User: The target is a DUF1788 domain-containing protein from Bacillales.

Target sequence: METLQERFATLERRLFVENFLDEQRTIIPNFLFAYHGEQEAHVNQGVQKILIKSKEHEKKIVEVNLFDVFTTLFAEELEDVFILAESEGLEMLLDAVEPTLNDSDSLVEAFNNLSKDSDVVLLTGVGTAYPIIHTNGLLKRLATSGHSKPIIVFYPGTFNGTQLKLFDRYEVVEDEYQIYVIA

Starting minibinder: MSEEQRRKLELLRLALNVYHLAEVREHAKRRMPEEEVDAFLLRVFRNVVAYRGVSKEEFREKRDRLRALVEPHLPEDARRAVRRLFDRYER

Predicted structure:
Amino acid sequence: METLQERFATLERRLFVENFLDEQRTIIPNFLFAYHGEQEAHVNQGVQKILIKSKEHEKKIVEVNLFDVFTTLFAEELEDVFILAESEGLEMLLDAVEPTLNDSDSLVEAFNNLSKDSDVVLLTGVGTAYPIIHTNGLLKRLATSGHSKPIIVFYPGTFNGTQLKLFDRYEVVEDEYQIYVIA
Amino acid sequence: MSEEQRRKLELLRLALNVYHLAEVREHAKRRMPEEEVDAFLLRVFRNVVAYRGVSKEEFREKRDRLRALVEPHLPEDARRAVRRLFDRYER
């Protein structure tokens, strides 16, 4: 059983020593770093360490936090979002934002803009953005749109070889897809 | 973004995490004795709150608004669990 520290050491070695993600591939898989939600603070510290370390290397690594993407997309409507949540509750908020996030290209375009000058994307904020943004649905849409950068998904849950389970639960819609456990 | 908007955004982020804890709770109920579930959820919640830098004083200011955002969309069992969670966290 590996500690979280050992797992981050493995990830850093793959990123900066082995250059594992630099391999030319016909299909670029998504990469997974799954953890228990109670480790969230330590995982974010490890992510920040990687981002700082990347400045010492020729590899540009960016963090894309899904909740920050949401607030960016709704920047001009944030007050209306707050009012709706407080007056009508989270369910009405979810219904109101769904067309922008799931039916339009806005989310994919925002993601691609944030990652365009990078070599590797660290995808964070999965737990924070759920259920506003569903990670596996986004990953499928990115693949369909031709996103070309390797994405490491920091996921507070488990992967059983076919399905991702947020906080080890079946209630999160989990579709079968290709994801590589990187550490 | 204004300081007021930032505070409202942090409230919304925290409310979403509390709402998601109902899902975590159902998983925990299948993996451990019932009497350990509340303690497990408290550990998860403490980690989330520590990560976001929310002080206990700030939490006390926000708790009623958090419950109002979250509880209408939870079954009764989960609502009671959130109330127990908040009470234990404040101690």
């Amino acid at each position: 059983m590996e500690t979280l520290q050992e797992r981050f050491a493995t990830l850093e070695r793959r990123l900066f020593v082995e250059n594992f993600l630099d391999e030319q591939r016909t299909i670029i898989p998504n990469f997974l770093f799954a953890y228990h939600g109670e480790q969230e603070a330590h995982v974010n510290q490890g992510v920040q360490k990687i981002l700082i370390k990347s400045k010492e290397h020729e590899k540009k690594i960016v963090e894309v936090n899904l909740f920050d993407v949401f607030t960016t997309l709704f920047a001009e409507e944030l007050e209306d979002v707050f009012i709706l949540a407080e007056s009508e509750g989270l369910e009405m908020l979810l219904d109101a934002v769904e067309p922008t996030l799931n039916d339009s290209d806005s989310l994919v375009e925002a993601f691609n803009n944030l990652s365009k000058d990078s070599d590797v994307v660290l995808l964070t904020g999965v737990g924070t953005a759920y259920p506003i943004i569903h990670t596996n649905g986004l990953l499928k849409r990115l693949a369909t749109s031709g996103h070309s950068k390797p994405i490491i998904v920091f996921y507070p849950g488990t992967f059983n070889g076919t399905q991702l389970k947020l906080f080890d639960r079946y209630e999160v819609v989990e579709d079968e897809y290709q994801i590589y456990v990187i550490a | 973004m204004s300081e007021e908007q930032r505070r409202k955004l942090e409230l919304l982020r925290l409310a979403l995490n509390v709402y998601h804890l109902a899902e975590v709770r159902e998983h925990a109920k299948r993996r451990m004795p019932e009497e350990e579930v509340d303690a497990f959820l408290l550990r998860v919640f403490r980690n989330v709150v520590a990560y976001r830098g929310v002080s206990k004083e700030e939490f006390r200011e926000k708790r009623d608004r958090l419950r109002a955002l979250v509880e209408p969309h939870l079954p009764e069992d989960a609502r009671r669990a959130v109330r127990r969670l908040f009470d234990r966290y404040e101690r």

Reply: All structures and binding effects here are computed predictions that only experiments could confirm.

User: What does L9V do? The binder's Leu9, in helix 1, rests against the target's Phe67, Thr71 and Phe82.

Reply: Computed binding is about level, so the starting sequence remains the working design. Val9 keeps Phe67 and trades the other two for the target's Leu78, which may compensate.

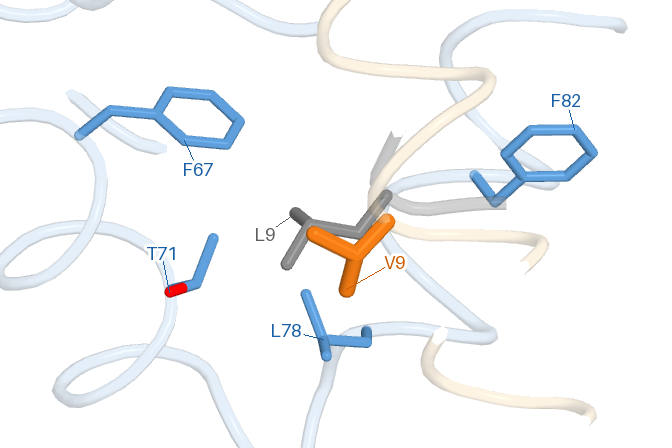
L9V beside target Phe67, Thr71, Leu78 and Phe82, with the old side chain gray, the new one orange and target residues blue. These views use one predicted model apiece and draw its polar contacts as dashes; the text counts only contacts that most of the models share.

User: And H20D? His20, in the same helix, touches the target's Tyr130, Leu166 and Phe167.

Reply: Computed binding goes up sharply, and this variant becomes the working design. Asp20 keeps Tyr130 and forms a salt bridge with target Arg169, a charge pairing that probably drives the gain. Binder Val24 and Val44 also settle against Arg169, while binder Arg43 and Asn47 let go of target Glu38.

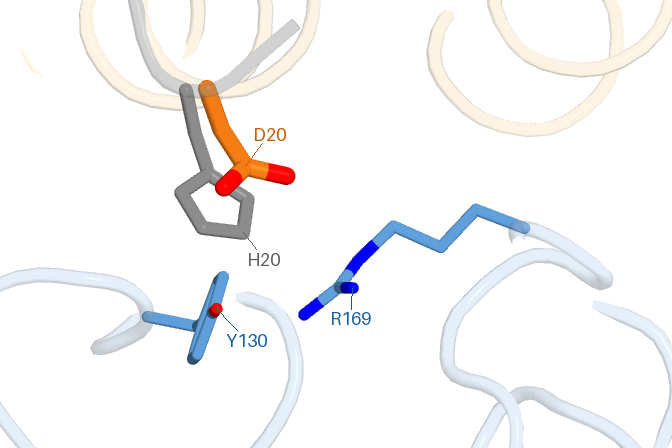
H20D with target Tyr130 and Arg169, the old binder overlaid on the new pose.

User: What about V44Q, in helix 2, where the valine now leans on target Arg169?

Reply: It scores far below the working design. No reliable bound arrangement emerges, so contacts cannot explain the drop.

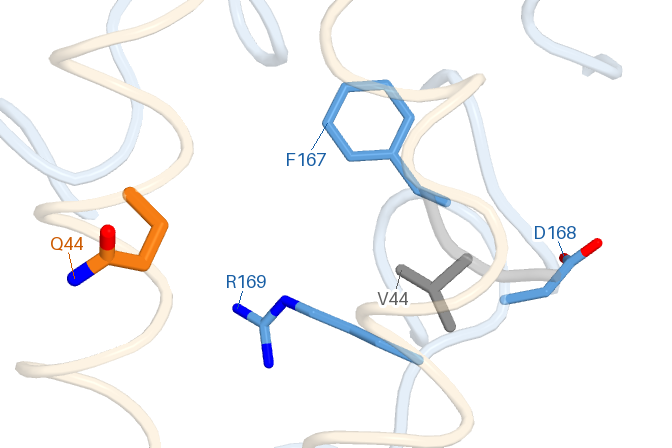
V44Q overlaid on the earlier pose, near target Phe167, Asp168 and Arg169.

User: How does V48I/P72V fare? Binder Val48, in helix 2, touches target Phe167, and Pro72, in a binder loop, touches target Gly89.

Reply: Computed binding goes down steeply, and the binder's placement becomes uncertain. Isoleucine might crowd Phe167, or losing proline might loosen the loop, but the two effects cannot be separated.

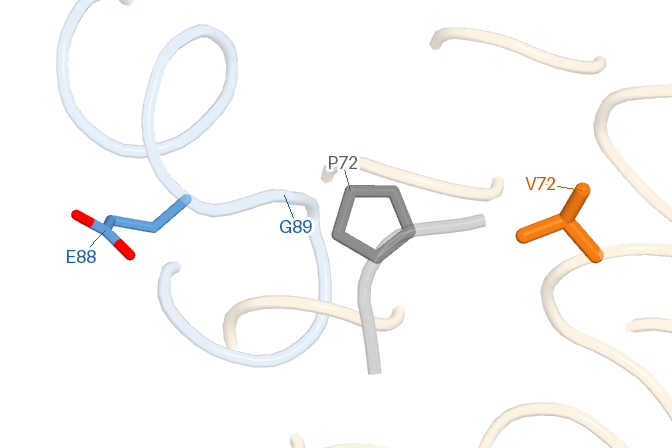
P72V overlaid on the earlier pose, near target Glu88 and Gly89.

User: And K8R/A28L, both in helix 1? Lys8 forms a salt bridge with target Glu79 and lies against Phe82, while Ala28 touches target Tyr170.

Reply: The pair scores far below the working design, with no dependable model of the complex. Leucine may be too bulky beside Tyr170, though this variant alone cannot assign blame.

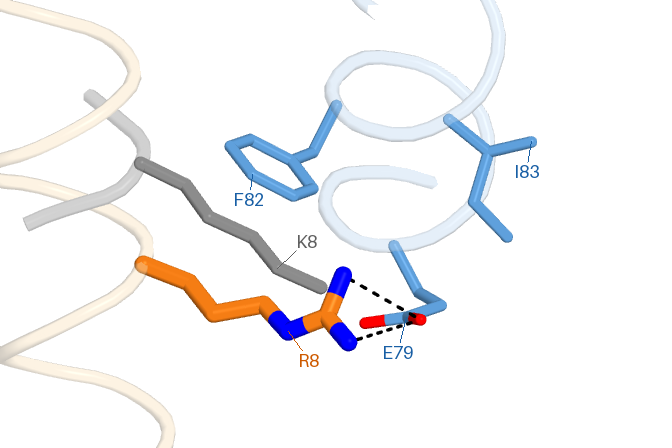
K8R with target Glu79, Phe82 and Ile83.

User: What happens with A15M/P72H? Ala15, in helix 1, grazes target Leu90, and the loop's Pro72 sits against target Gly89.

Reply: Computed binding goes down a long way, leaving the binding geometry unresolved. Both variants that replace Pro72 suffer, suggesting that its rigid ring matters, but each carries another mutation. Here methionine might not fit.

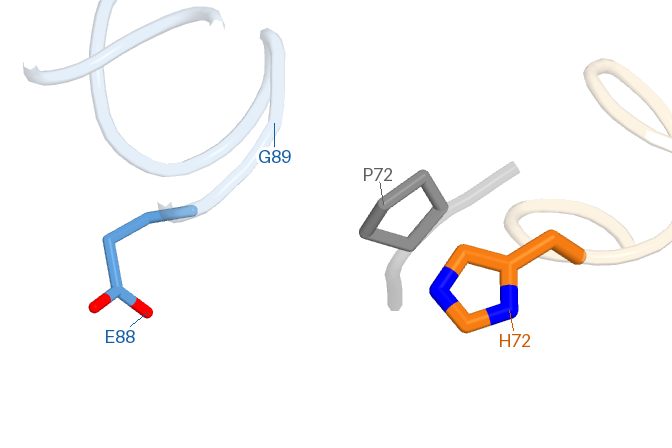
P72H overlaid on the earlier pose, near target Glu88 and Gly89.

User: What about K8R alone, replacing the lysine that meets target Glu79 and Phe82?

Reply: It scores about the same as the working design and is not kept. Arg8 holds both contacts and adds a salt bridge to target Glu86, perhaps worth little on a surface exposed to water. This points to A28L as the likely problem in the earlier pair.

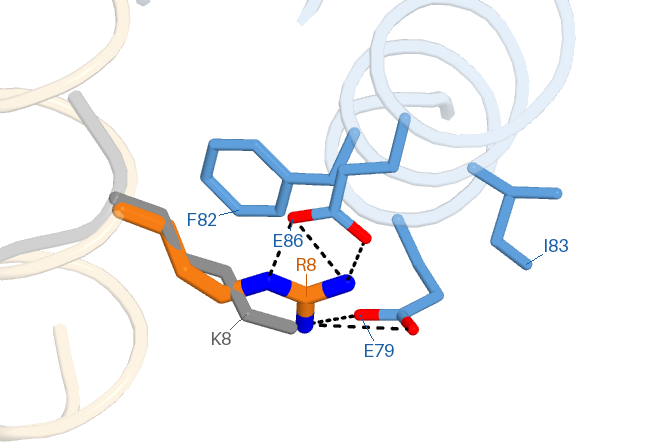
K8R with target Glu79, Phe82, Ile83 and Glu86.

User: And N47I? Asn47, in helix 2, touches target Phe167 and hydrogen-bonds to its backbone and to neighboring Asp168.

Reply: Computed binding goes down heavily, and the binder finds no convincing position. Isoleucine's side chain cannot make those hydrogen bonds, a plausible cause.

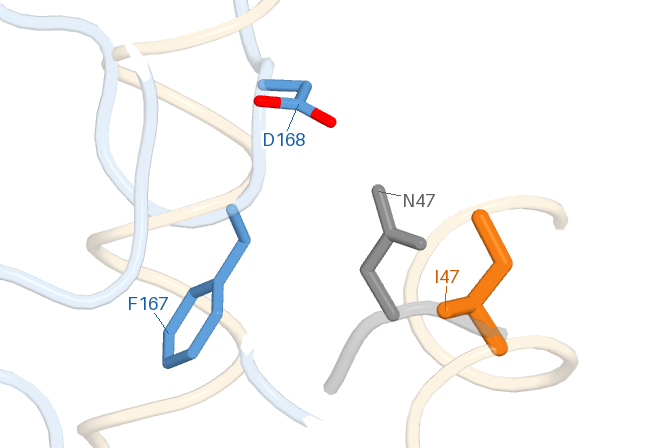
N47I overlaid on the earlier pose, near target Phe167 and Asp168.

User: What does V44T/R65K do? Val44 contacts target Arg169, and Arg65, in the binder's helix 3, only brushes target Glu86.

Reply: This variant scores below the working design. Thr44 still meets Arg169, but Lys65 has no lasting partner. Binder Tyr19 trades packing against target Leu94 for a hydrogen bond to Glu91, and binder Leu69 loses target Ala85 and its backbone hydrogen bond with Leu90. Those losses may account for the decline, and either mutation could be responsible.

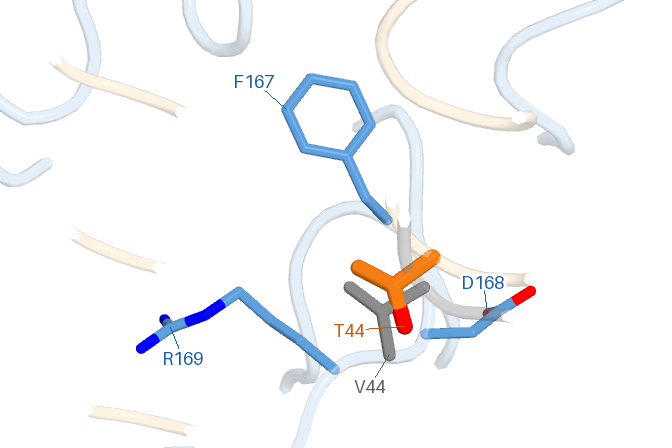
V44T with target Phe167, Asp168 and Arg169.

User: How about L9I/V44T? Leu9 touches target Phe67, Thr71 and Phe82, and Val44 touches target Arg169.

Reply: It scores far below the working design. Ile9 loses Thr71, while Thr44 keeps Arg169. The same shifts recur at binder Tyr19 and Leu69, casting suspicion on the shared V44T without isolating it. Losing Thr71 is unlikely to be the whole cause, since L9V loses it harmlessly.

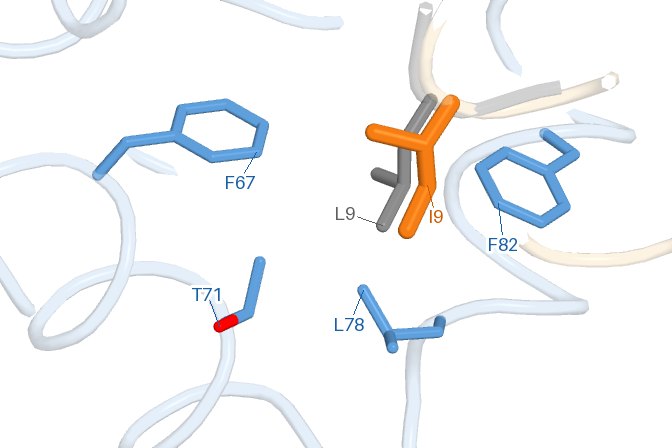
L9I with target Phe67, Thr71, Leu78 and Phe82.

User: And V70E? Val70, in helix 3, makes only glancing contact with target Leu90.

Reply: Computed binding goes down sharply, with no trustworthy complex to inspect. A charge may be costly beside that nonpolar leucine, or it may disturb the binder's own fold.

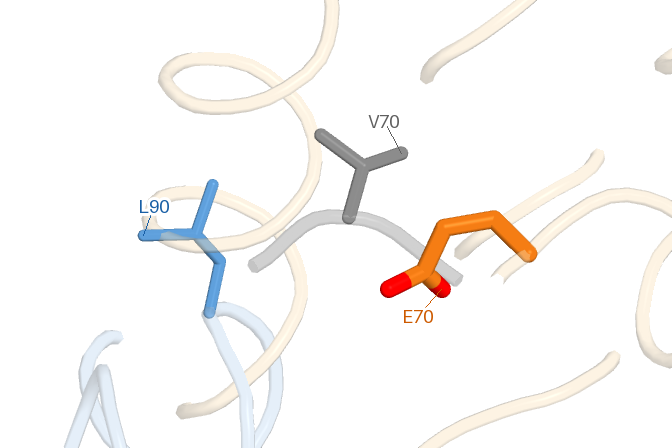
V70E overlaid on the earlier pose, near target Leu90.

User: What about K8R/R52H? Lys8 meets target Glu79 and Phe82, and Arg52, in helix 2, just reaches target Thr128.

Reply: This variant scores far above the working design and replaces it. Arg8 again adds the bridge to target Glu86, while His52 still only skims Thr128. Binder Tyr51 now nestles against Thr128 and hydrogen-bonds to the backbone of target Gly127, and binder Asn17 gains target Phe167. Since K8R alone is neutral, R52H appears decisive, possibly by letting Tyr51 settle, though it may need Arg8 alongside it.

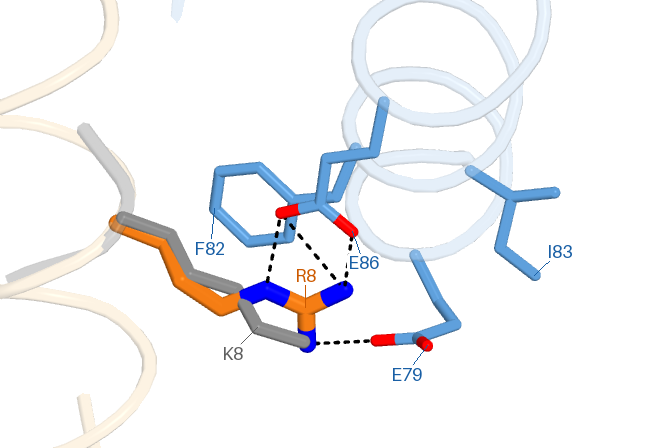
K8R with target Glu79, Phe82, Ile83 and Glu86.

User: How does E23K/L69K do? Glu23, in helix 1, touches target Val172. Leu69, in helix 3, lies against target Ala85, Glu86 and Leu90, sharing a backbone hydrogen bond with the last.

Reply: Computed binding goes down. Lys23 only grazes target Glu91, and Lys69 keeps faint contact with Glu86 and Leu90. Losing the leucine's snug fit is a likely cause, although neither mutation is tested alone.

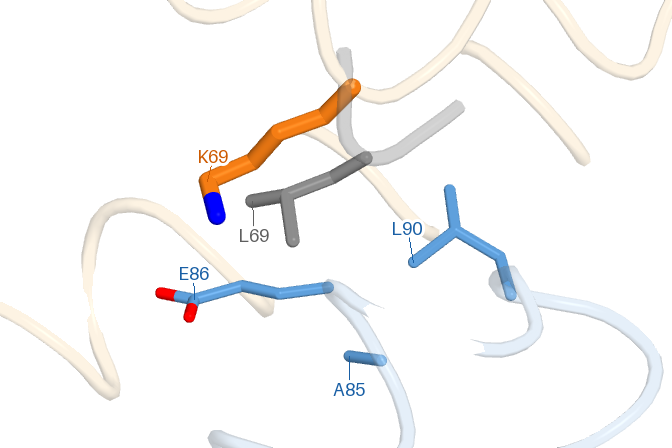
L69K with target Ala85, Glu86 and Leu90.

User: And V44Q on the current working design, where Val44 still touches target Arg169?

Reply: Computed binding is essentially unchanged, so valine stays. Gln44 keeps the Arg169 contact, while binder Glu23 slips off target Val172. Given its earlier large drop, this mutation's effect seems to depend on the surrounding sequence.

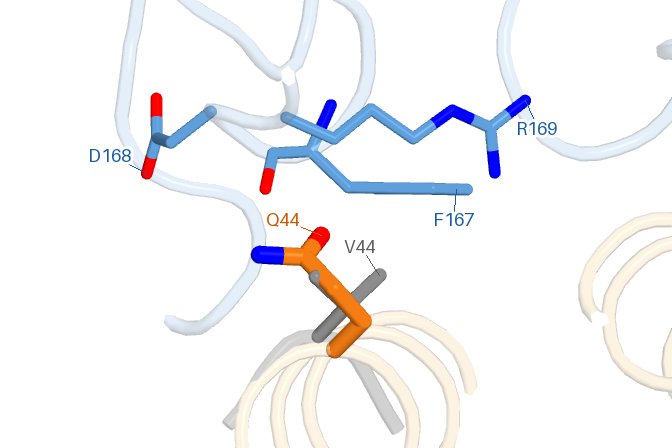
V44Q with target Phe167, Asp168 and Arg169.

User: What does E23D do to the glutamate that rests on target Val172?

Reply: The variant scores about level with the working design and is not adopted. The shorter Asp23 has no stable contact with the target, suggesting that this one is dispensable.

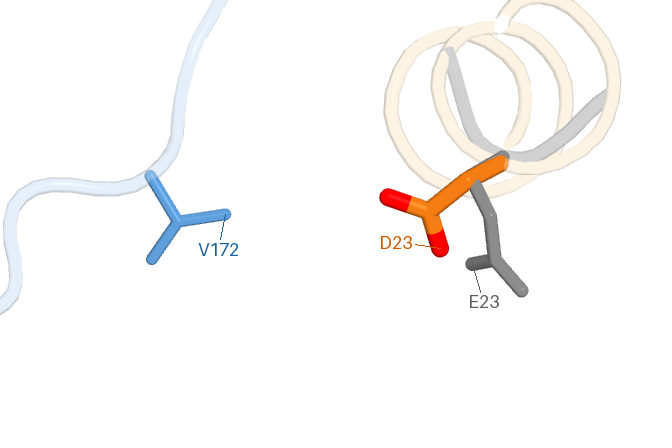
E23D with target Val172.

User: Which design comes out best overall?

Reply: The one carrying K8R/H20D/R52H, whose computed binding is far above that of the start.

Its sequence: MSEEQRRRLELLRLALNVYDLAEVREHAKRRMPEEEVDAFLLRVFRNVVAYHGVSKEEFREKRDRLRALVEPHLPEDARRAVRRLFDRYER

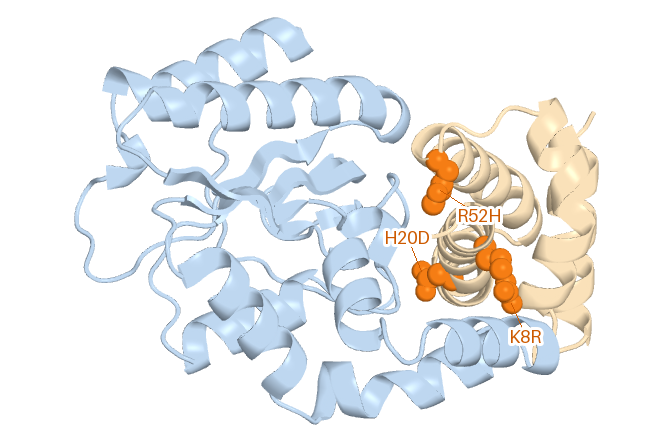
The whole final complex, with the target pale blue, the binder pale orange and side chains that differ from the start as orange spheres.

User: What does this target want from a binder?

Reply: The predictions favor an aspartate at binder position 20, facing target Arg169, and histidine over arginine at 52, at least alongside Arg8. They also favor nonpolar packing: binder Leu9, Leu12, Leu16 and Leu69 cover the target surface formed by Phe67, Phe82, Leu90 and Leu93. Binder Asn17, Asn47 and Tyr51 supply hydrogen bonds to the target's backbone around Gly127 and Phe167. Either lysine or arginine suits binder position 8, near target Glu79, while position 9 tolerates valine and 23 tolerates aspartate.

The predictions disfavor isoleucine at binder position 47 and glutamate at 70, and make valine the safest choice at 44. Less directly, the paired mutations argue against bulk at 28, lysine at 69 and replacing Pro72.